Nanobody mutants against a TfoX N-terminal domain-containing protein

The target, a TfoX N-terminal domain-containing protein: MAYDNFLADRIRLCLKEKHISFEEKKMMGGLCFMVEDKMCVGVVKDNLMARIDPDIYDKALQKKGCREMDFTGRPMKGFVFVEPEGIDLDQDLNYWIQLCLKYNPKAKSSKKKQP

The starting nanobody, numbered sequentially along its chain: ELQLVESGGGLVQAGGSLTVSCAASGDISGINIMGWSRQAPGKERELVAEIIARDLIDYADTVKGRFTISRDNAKNTLYLQMNSLKPEDTAMYYCAALQAIPGKNIREHWGQGTQVTVSG

Structure prediction before any mutation:
Amino acid sequence: MAYDNFLADRIRLCLKEKHISFEEKKMMGGLCFMVEDKMCVGVVKDNLMARIDPDIYDKALQKKGCREMDFTGRPMKGFVFVEPEGIDLDQDLNYWIQLCLKYNPKAKSSKKKQP
Amino acid sequence: ELQLVESGGGLVQAGGSLTVSCAASGDISGINIMGWSRQAPGKERELVAEIIARDLIDYADTVKGRFTISRDNAKNTLYLQMNSLKPEDTAMYYCAALQAIPGKNIREHWGQGTQVTVSG
Repeated sequence: MAYDNFLADRIRLCLKEKHISFEEKKMMGGLCFMVEDKMCVGVVKDNLMARIDPDIYDKALQKKGCREMDFTGRPMKGFVFVEPEGIDLDQDLNYWIQLCLKYNPKAKSSKKKQP
Repeated sequence: ELQLVESGGGLVQAGGSLTVSCAASGDISGINIMGWSRQAPGKERELVAEIIARDLIDYADTVKGRFTISRDNAKNTLYLQMNSLKPEDTAMYYCAALQAIPGKNIREHWGQGTQVTVSG
């Protein structure tokens, strides 16, 4: 089991209430919610994976539970993990999802074929 | 483009040890998860071990305590040290990486696999 299904359900409800069309895509280690064929938000174990505007990245990292997605010592601006303490409250989860939705139109799409 | 190449598979006796390696080359930017999955004939591929970001490591229950995942950032290489091997560990072992680059979609990359066969 690579991701928390309760968190995934919370995300599903939030997107549905906002009338956002989305598709779910399983990937190694997690579940990605695709909006307009672009990764918007996801779940890896019990962490939220959030794709946000790179311009607010440094500020976002100051939020409780927010961490860099950094494997190689070269962190990716615009991608963060948020640990359970940062998303336990529905209002905190909603905050992150709204940031992801705000950025999503700016993100490039990989339509039917991803390179 | 990111490329993943596994090596180090082979035949080993039950109770023995083996280390498999995965070298990442090409565009290595934006890798945020790397891990090992395995697939035995007629079975579904299963996650064995992964490193998420720099420091979160997770193992399948069937290998916990016997297998150790690690990495060498200078060589961009992921390792799986397998100890106390059992015939049930016989499988093709695949390296995988999740690559996320700002402005592009997340992409999942897989290597070609390296065969591990545990006899006896």

All structures and binding effects were computed rather than measured.

The first mutant carried G30→M in the binder's CDR1, where the glycine had only grazed target M76. According to the model, the mutation likely diminished binding severely. No reliable complex emerged, so I could only infer that the loop needed glycine's flexibility or lacked room for a long side chain. The starting nanobody remained the parent sequence.

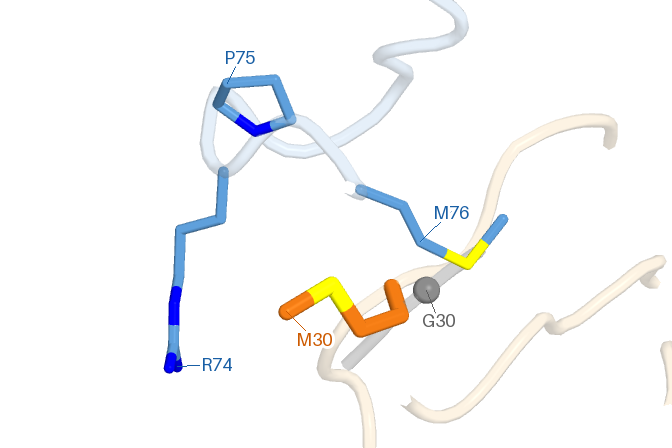
G30→M near target R74, P75 and M76, with the old side chain in gray, the new one in orange and target residues in blue. The close-ups each come from a single predicted structure, whose polar contacts are dashed; a bond that most other predictions lack is treated as absent in the text.

The next mutant paired I51→R in CDR2 with N105→F in CDR3. Binder I51 had rested on target F71, while N105 had hydrogen-bonded to the target backbone at D37 and M39 and leaned against K38 and S110. With both in place, the binder was predicted to fall far short of the parent sequence. It could not be placed with confidence. Either a charge beside an aromatic ring or the loss of the asparagine's hydrogen bonds might have been responsible.

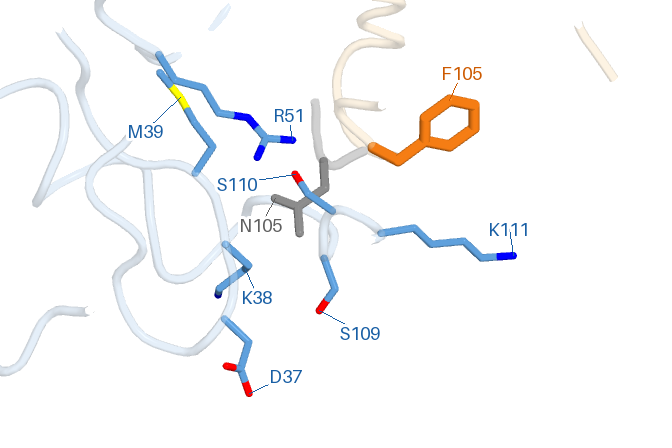
N105→F with target D37, K38, M39 and S110.

G30→K and N105→V together replaced the glycine near target M76 and the asparagine bonded to target D37 and M39. Once both were in the sequence, the expected affinity was much lower. The binding geometry was uncertain. The result fitted an intolerance of long side chains at binder position 30, but valine also lacked asparagine's amide, and the two effects could not be separated.

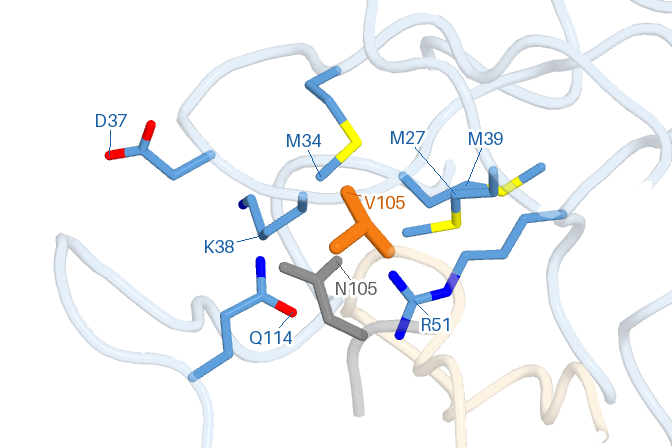
N105→V, overlaid on the parent's pose, with target D37, K38 and M39.

A53→G removed a CDR2 methyl group that had sat against target F81. The modelled interface was plausibly as stable as before, and the mutation was not kept. The glycine only skimmed target D70, F71 and F81, while binder N73 gained a hydrogen bond to the backbone of target F71, perhaps offsetting the lost packing.

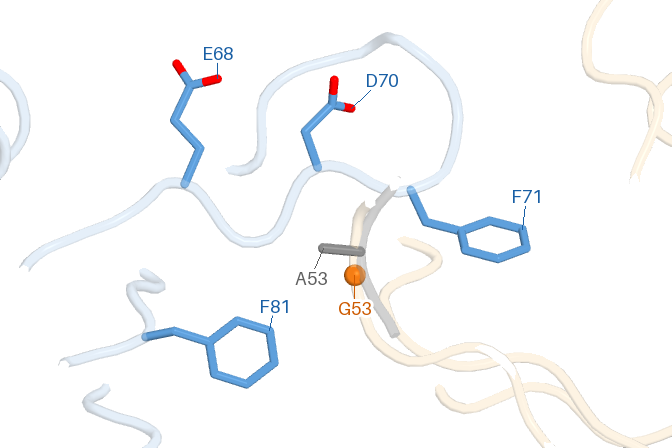
A53→G with target E68, D70, F71 and F81.

R107→V changed a CDR3 arginine that had no lasting contact with the target. Predicted binding became neither stronger nor weaker, so the parent sequence stood. The valine brushed target M27, and binder L47 and D58 picked up contacts with target M28 and M1, respectively. The arginine had apparently contributed little.

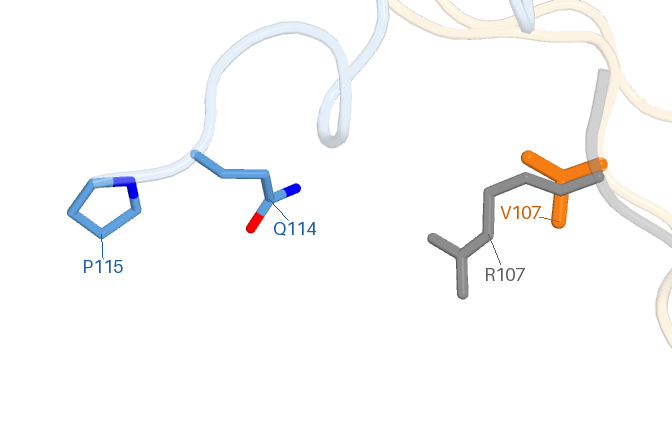
R107→V with target Q114 and P115.

R54→Y altered a CDR2 residue that had lain against target D70 and shared a main-chain hydrogen bond with it. By the model's account, the mutation likely diminished binding. There was no dependable pose to inspect. Since tyrosine could in principle make the same backbone bond, I suspected that arginine's positive charge mattered beside the acidic D70.

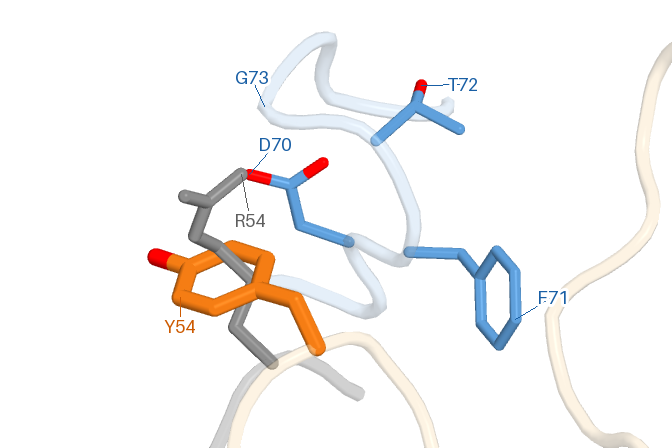
R54→Y with target D70, F71 and T72.

M34→V shortened a CDR1 side chain that had pressed against target F71. With valine in place, the binder underperformed the parent sequence in the prediction. Its position on the target was unresolved, but a short, branched side chain plausibly could not reach the ring as the flexible methionine had.

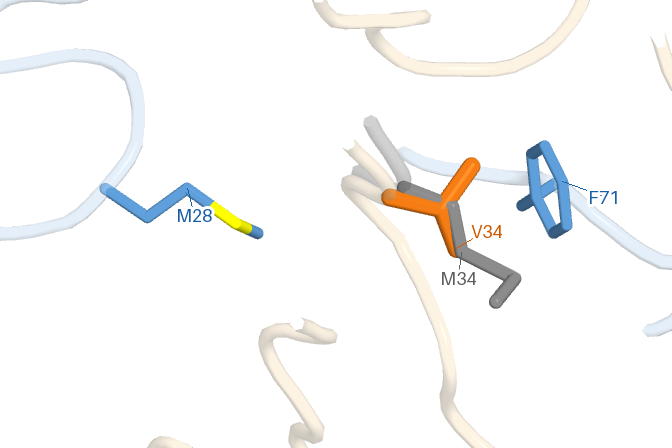
M34→V with target M28 and F71.

Another mutant combined I31→Y, at a CDR1 contact with target F71, and R107→Y, where the arginine had no steady partner. Once the tyrosines were in, computed affinity dropped sharply. No convincing complex formed. Crowding around target F71 seemed a reasonable explanation, although tolerance of valine at binder position 107 did not establish that tyrosine was harmless there.

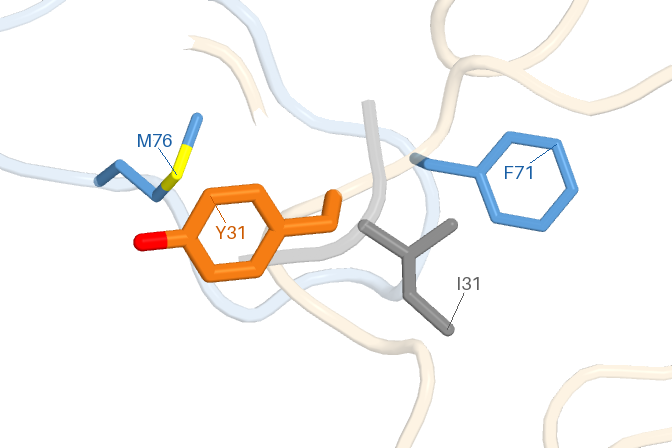
I31→Y, overlaid on the parent's pose, with target F71 and M76.

A97→L enlarged a CDR3 residue that had made only glancing contact with target M28. The predicted interface was far less stable. The model settled on no trustworthy arrangement; leucine may have been too bulky for the base of the loop, disturbing binder A96 and L98, which both normally met target M28.

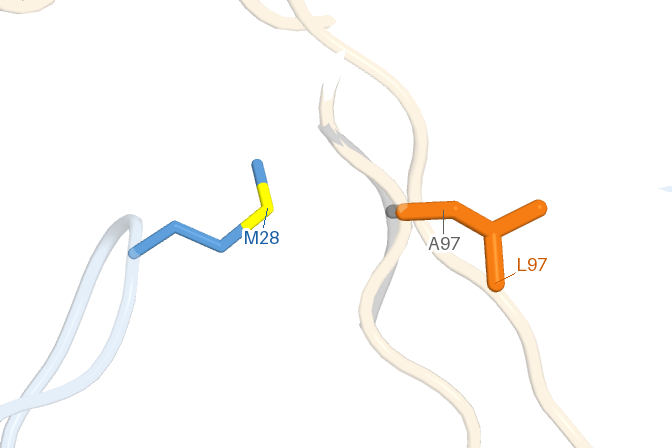
A97→L, overlaid on the parent's pose, with target M28.

D55→T took away the CDR2 carboxylate that had formed a salt bridge with target R67. The likely effect on binding, as computed, was negligible, and the parent sequence was retained. Threonine found no steady partner. Binder E50 and D58 gained contact with target M1, while binder L98 lost target M28. The salt bridge looked dispensable.

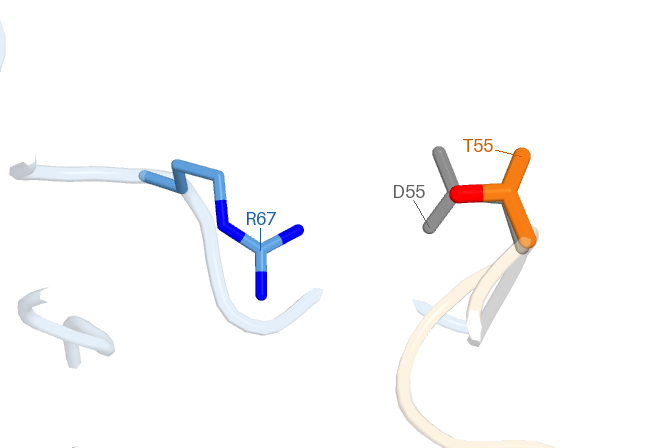
D55→T with target R67.

D55→E kept the charge that had paired with target R67 but set it one methylene farther out. The model indicated that this likely weakened binding. It offered no secure pose. Given that threonine had been tolerated, side-chain length or local loop geometry seemed to matter more here than charge.

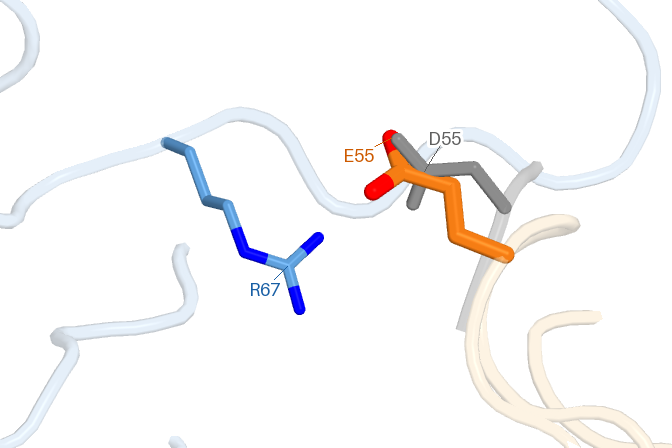
D55→E with target R67.

N105→D and E108→M came together in CDR3. The asparagine had bonded to the backbone of target D37 and M39; the glutamate had lain along target M27 and M28, hydrogen-bonding to the latter's backbone. With this pair in place, the binder was predicted to trail the parent sequence. The new contacts could not be assigned. Aspartate lacked the amide's hydrogen-bond donor and methionine lacked the carboxylate, so either could have loosened the grip on the target backbone.

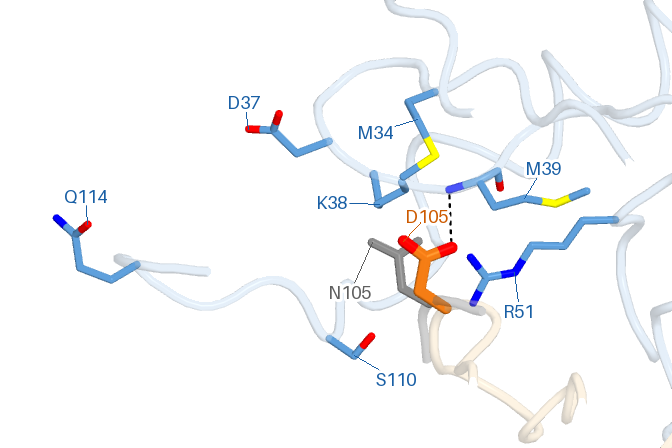
N105→D with target D37, K38, M39 and S110.

I52→L changed a CDR2 residue seated on target V44 and F81, and the accompanying I101→N changed a CDR3 residue that had just reached target M76. Once both were introduced, the expected affinity was lower. Without a well-defined complex, I could not tell whether leucine's different branching or asparagine's polarity was to blame.

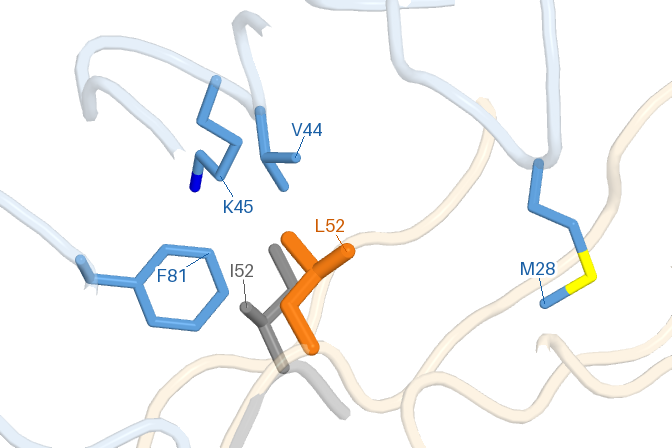
I52→L with target V44, K45 and F81.

L56→H replaced a CDR2 leucine in faint contact with target K45 and N47. Afterward the computed interface was about as stable as before, and the parent sequence stayed unchanged. Histidine settled against target K45, but binder D55 lost its salt bridge to target R67 and binder L98 lost target M28. The gain and losses may have cancelled.

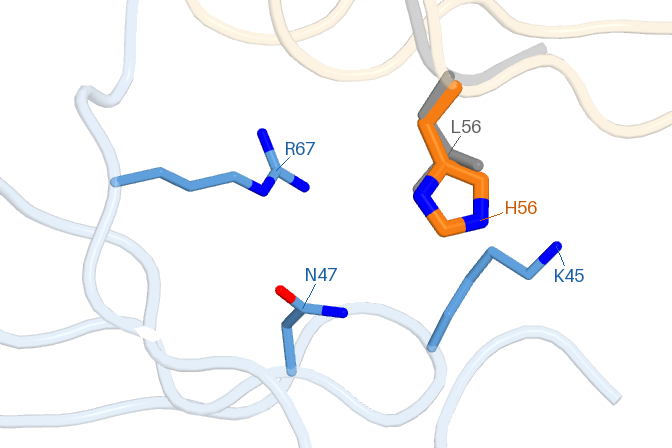
L56→H with target K45, N47 and R67.

E50→L was then combined with A53→G in CDR2. The glutamate had grazed target M28 and G29, and the alanine had rested on target F81. The predicted effect was stronger binding, and this mutant became the parent sequence. Binder L50 and framework L47 now both packed against target M28, while G53 made only light contacts and binder I106 lost target F79. Because A53→G alone had been neutral, the gain probably came from giving target M28 a nonpolar neighbor in place of a charge, though cooperation between the mutations remained possible.

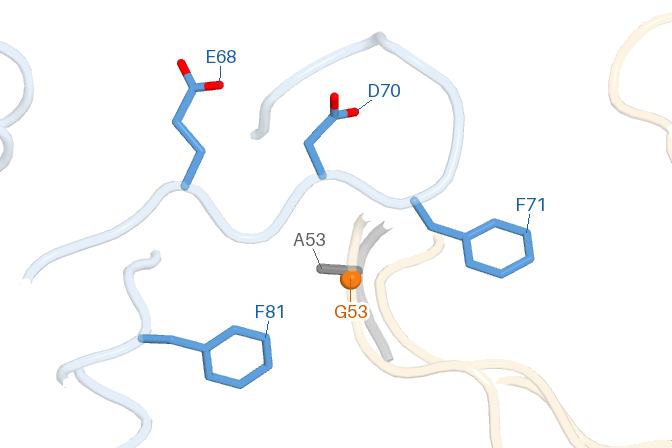
A53→G in the double mutant, with target E68, D70, F71 and F81.

On that background, R54→D reversed the charge of the residue whose main chain had bonded to target D70. From what the model showed, it likely diminished binding, so arginine stayed. Aspartate only brushed target D70 and F71, and binder N105 lost its packing against target K38. As with tyrosine, removing a positive charge near target E68 and D70 seemed costly, and here repulsion may have contributed.

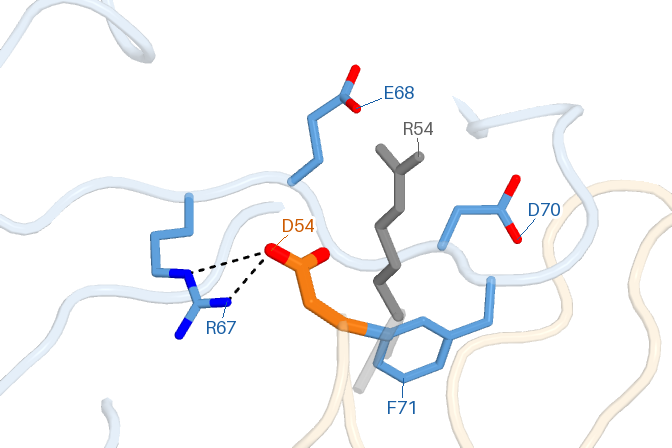
R54→D with target R67, E68, D70 and F71.

G103→D added a carboxylate in CDR3, where glycine had lightly touched target R51, Y103 and K108. With aspartate in place, the binder was predicted to outperform the parent sequence, and the mutation was carried forward. Binder D103 lay against target K108, plausibly helped by their opposite charges, although no salt bridge appeared. In CDR1, I28 gained packing and a backbone hydrogen bond with target T72, and G30 gained a main-chain bond with target R74, so part of the benefit may have been indirect.

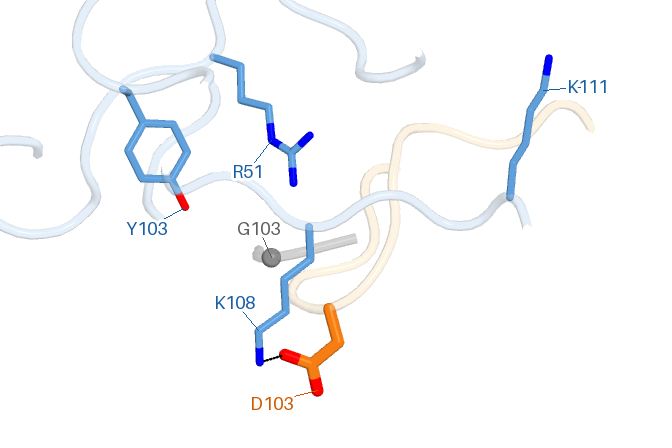
G103→D with target R51, Y103, K108 and K111.

N32→F put an aromatic ring in CDR1 where asparagine had contacted target M69. Once it was in the sequence, computed affinity was higher, and the mutation was kept. Phenylalanine reached target M49 and F81 as well as M69, while binder I33 and I106 lost contact with target V44 and M39, respectively. Fuller coverage of that hydrophobic patch presumably outweighed those losses.

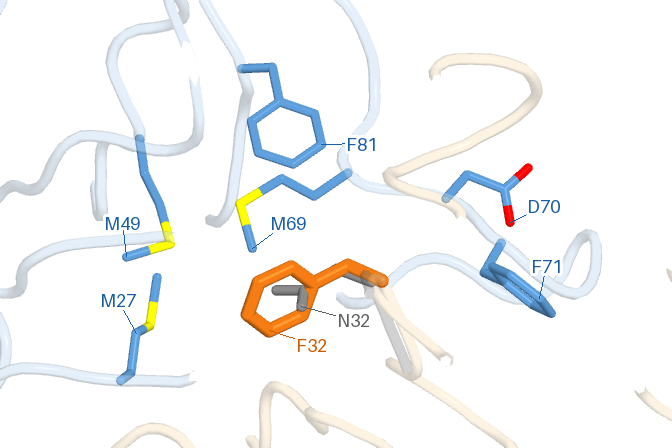
N32→F with target M49, M69, F71 and F81.

The best design overall carried N32→F, E50→L, A53→G and G103→D. Its interface was modelled with confidence, and it was predicted to bind far better than the starting nanobody.

Its sequence was: ELQLVESGGGLVQAGGSLTVSCAASGDISGIFIMGWSRQAPGKERELVALIIGRDLIDYADTVKGRFTISRDNAKNTLYLQMNSLKPEDTAMYYCAALQAIPDKNIREHWGQGTQVTVSG

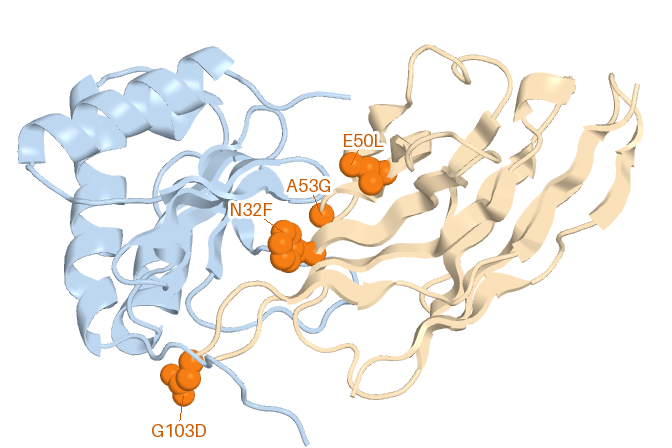
The whole final complex, with the target in pale blue, the binder in pale orange and the side chains that differ from the start as orange spheres.

Taken together, the predictions favored nonpolar side chains over the target's methionines and phenylalanines. Binder I31, M34 and I51 surrounded target F71, an aromatic ring at binder position 32 spanned target M49, M69 and F81, and binder L47, L50, A96 and L98 covered target M28. Around that core they favored complementary charges: arginine at binder position 54, which formed salt bridges with target E68 and D70 in the final model, and aspartate at 103 beside target K108. Binder R71, N73 and N105 supplied hydrogen bonds to the target backbone, although none was tested alone.

The predictions argued against bulk at binder G30 and A97, shortening M34 to valine, lengthening D55 to glutamate and giving up the charge of R54. Every pair that replaced binder N105 also fared worse, making asparagine the prudent choice there. The binder had more latitude at positions 53, 55, 56 and 107, where glycine, threonine, histidine and valine, respectively, left predicted binding about the same.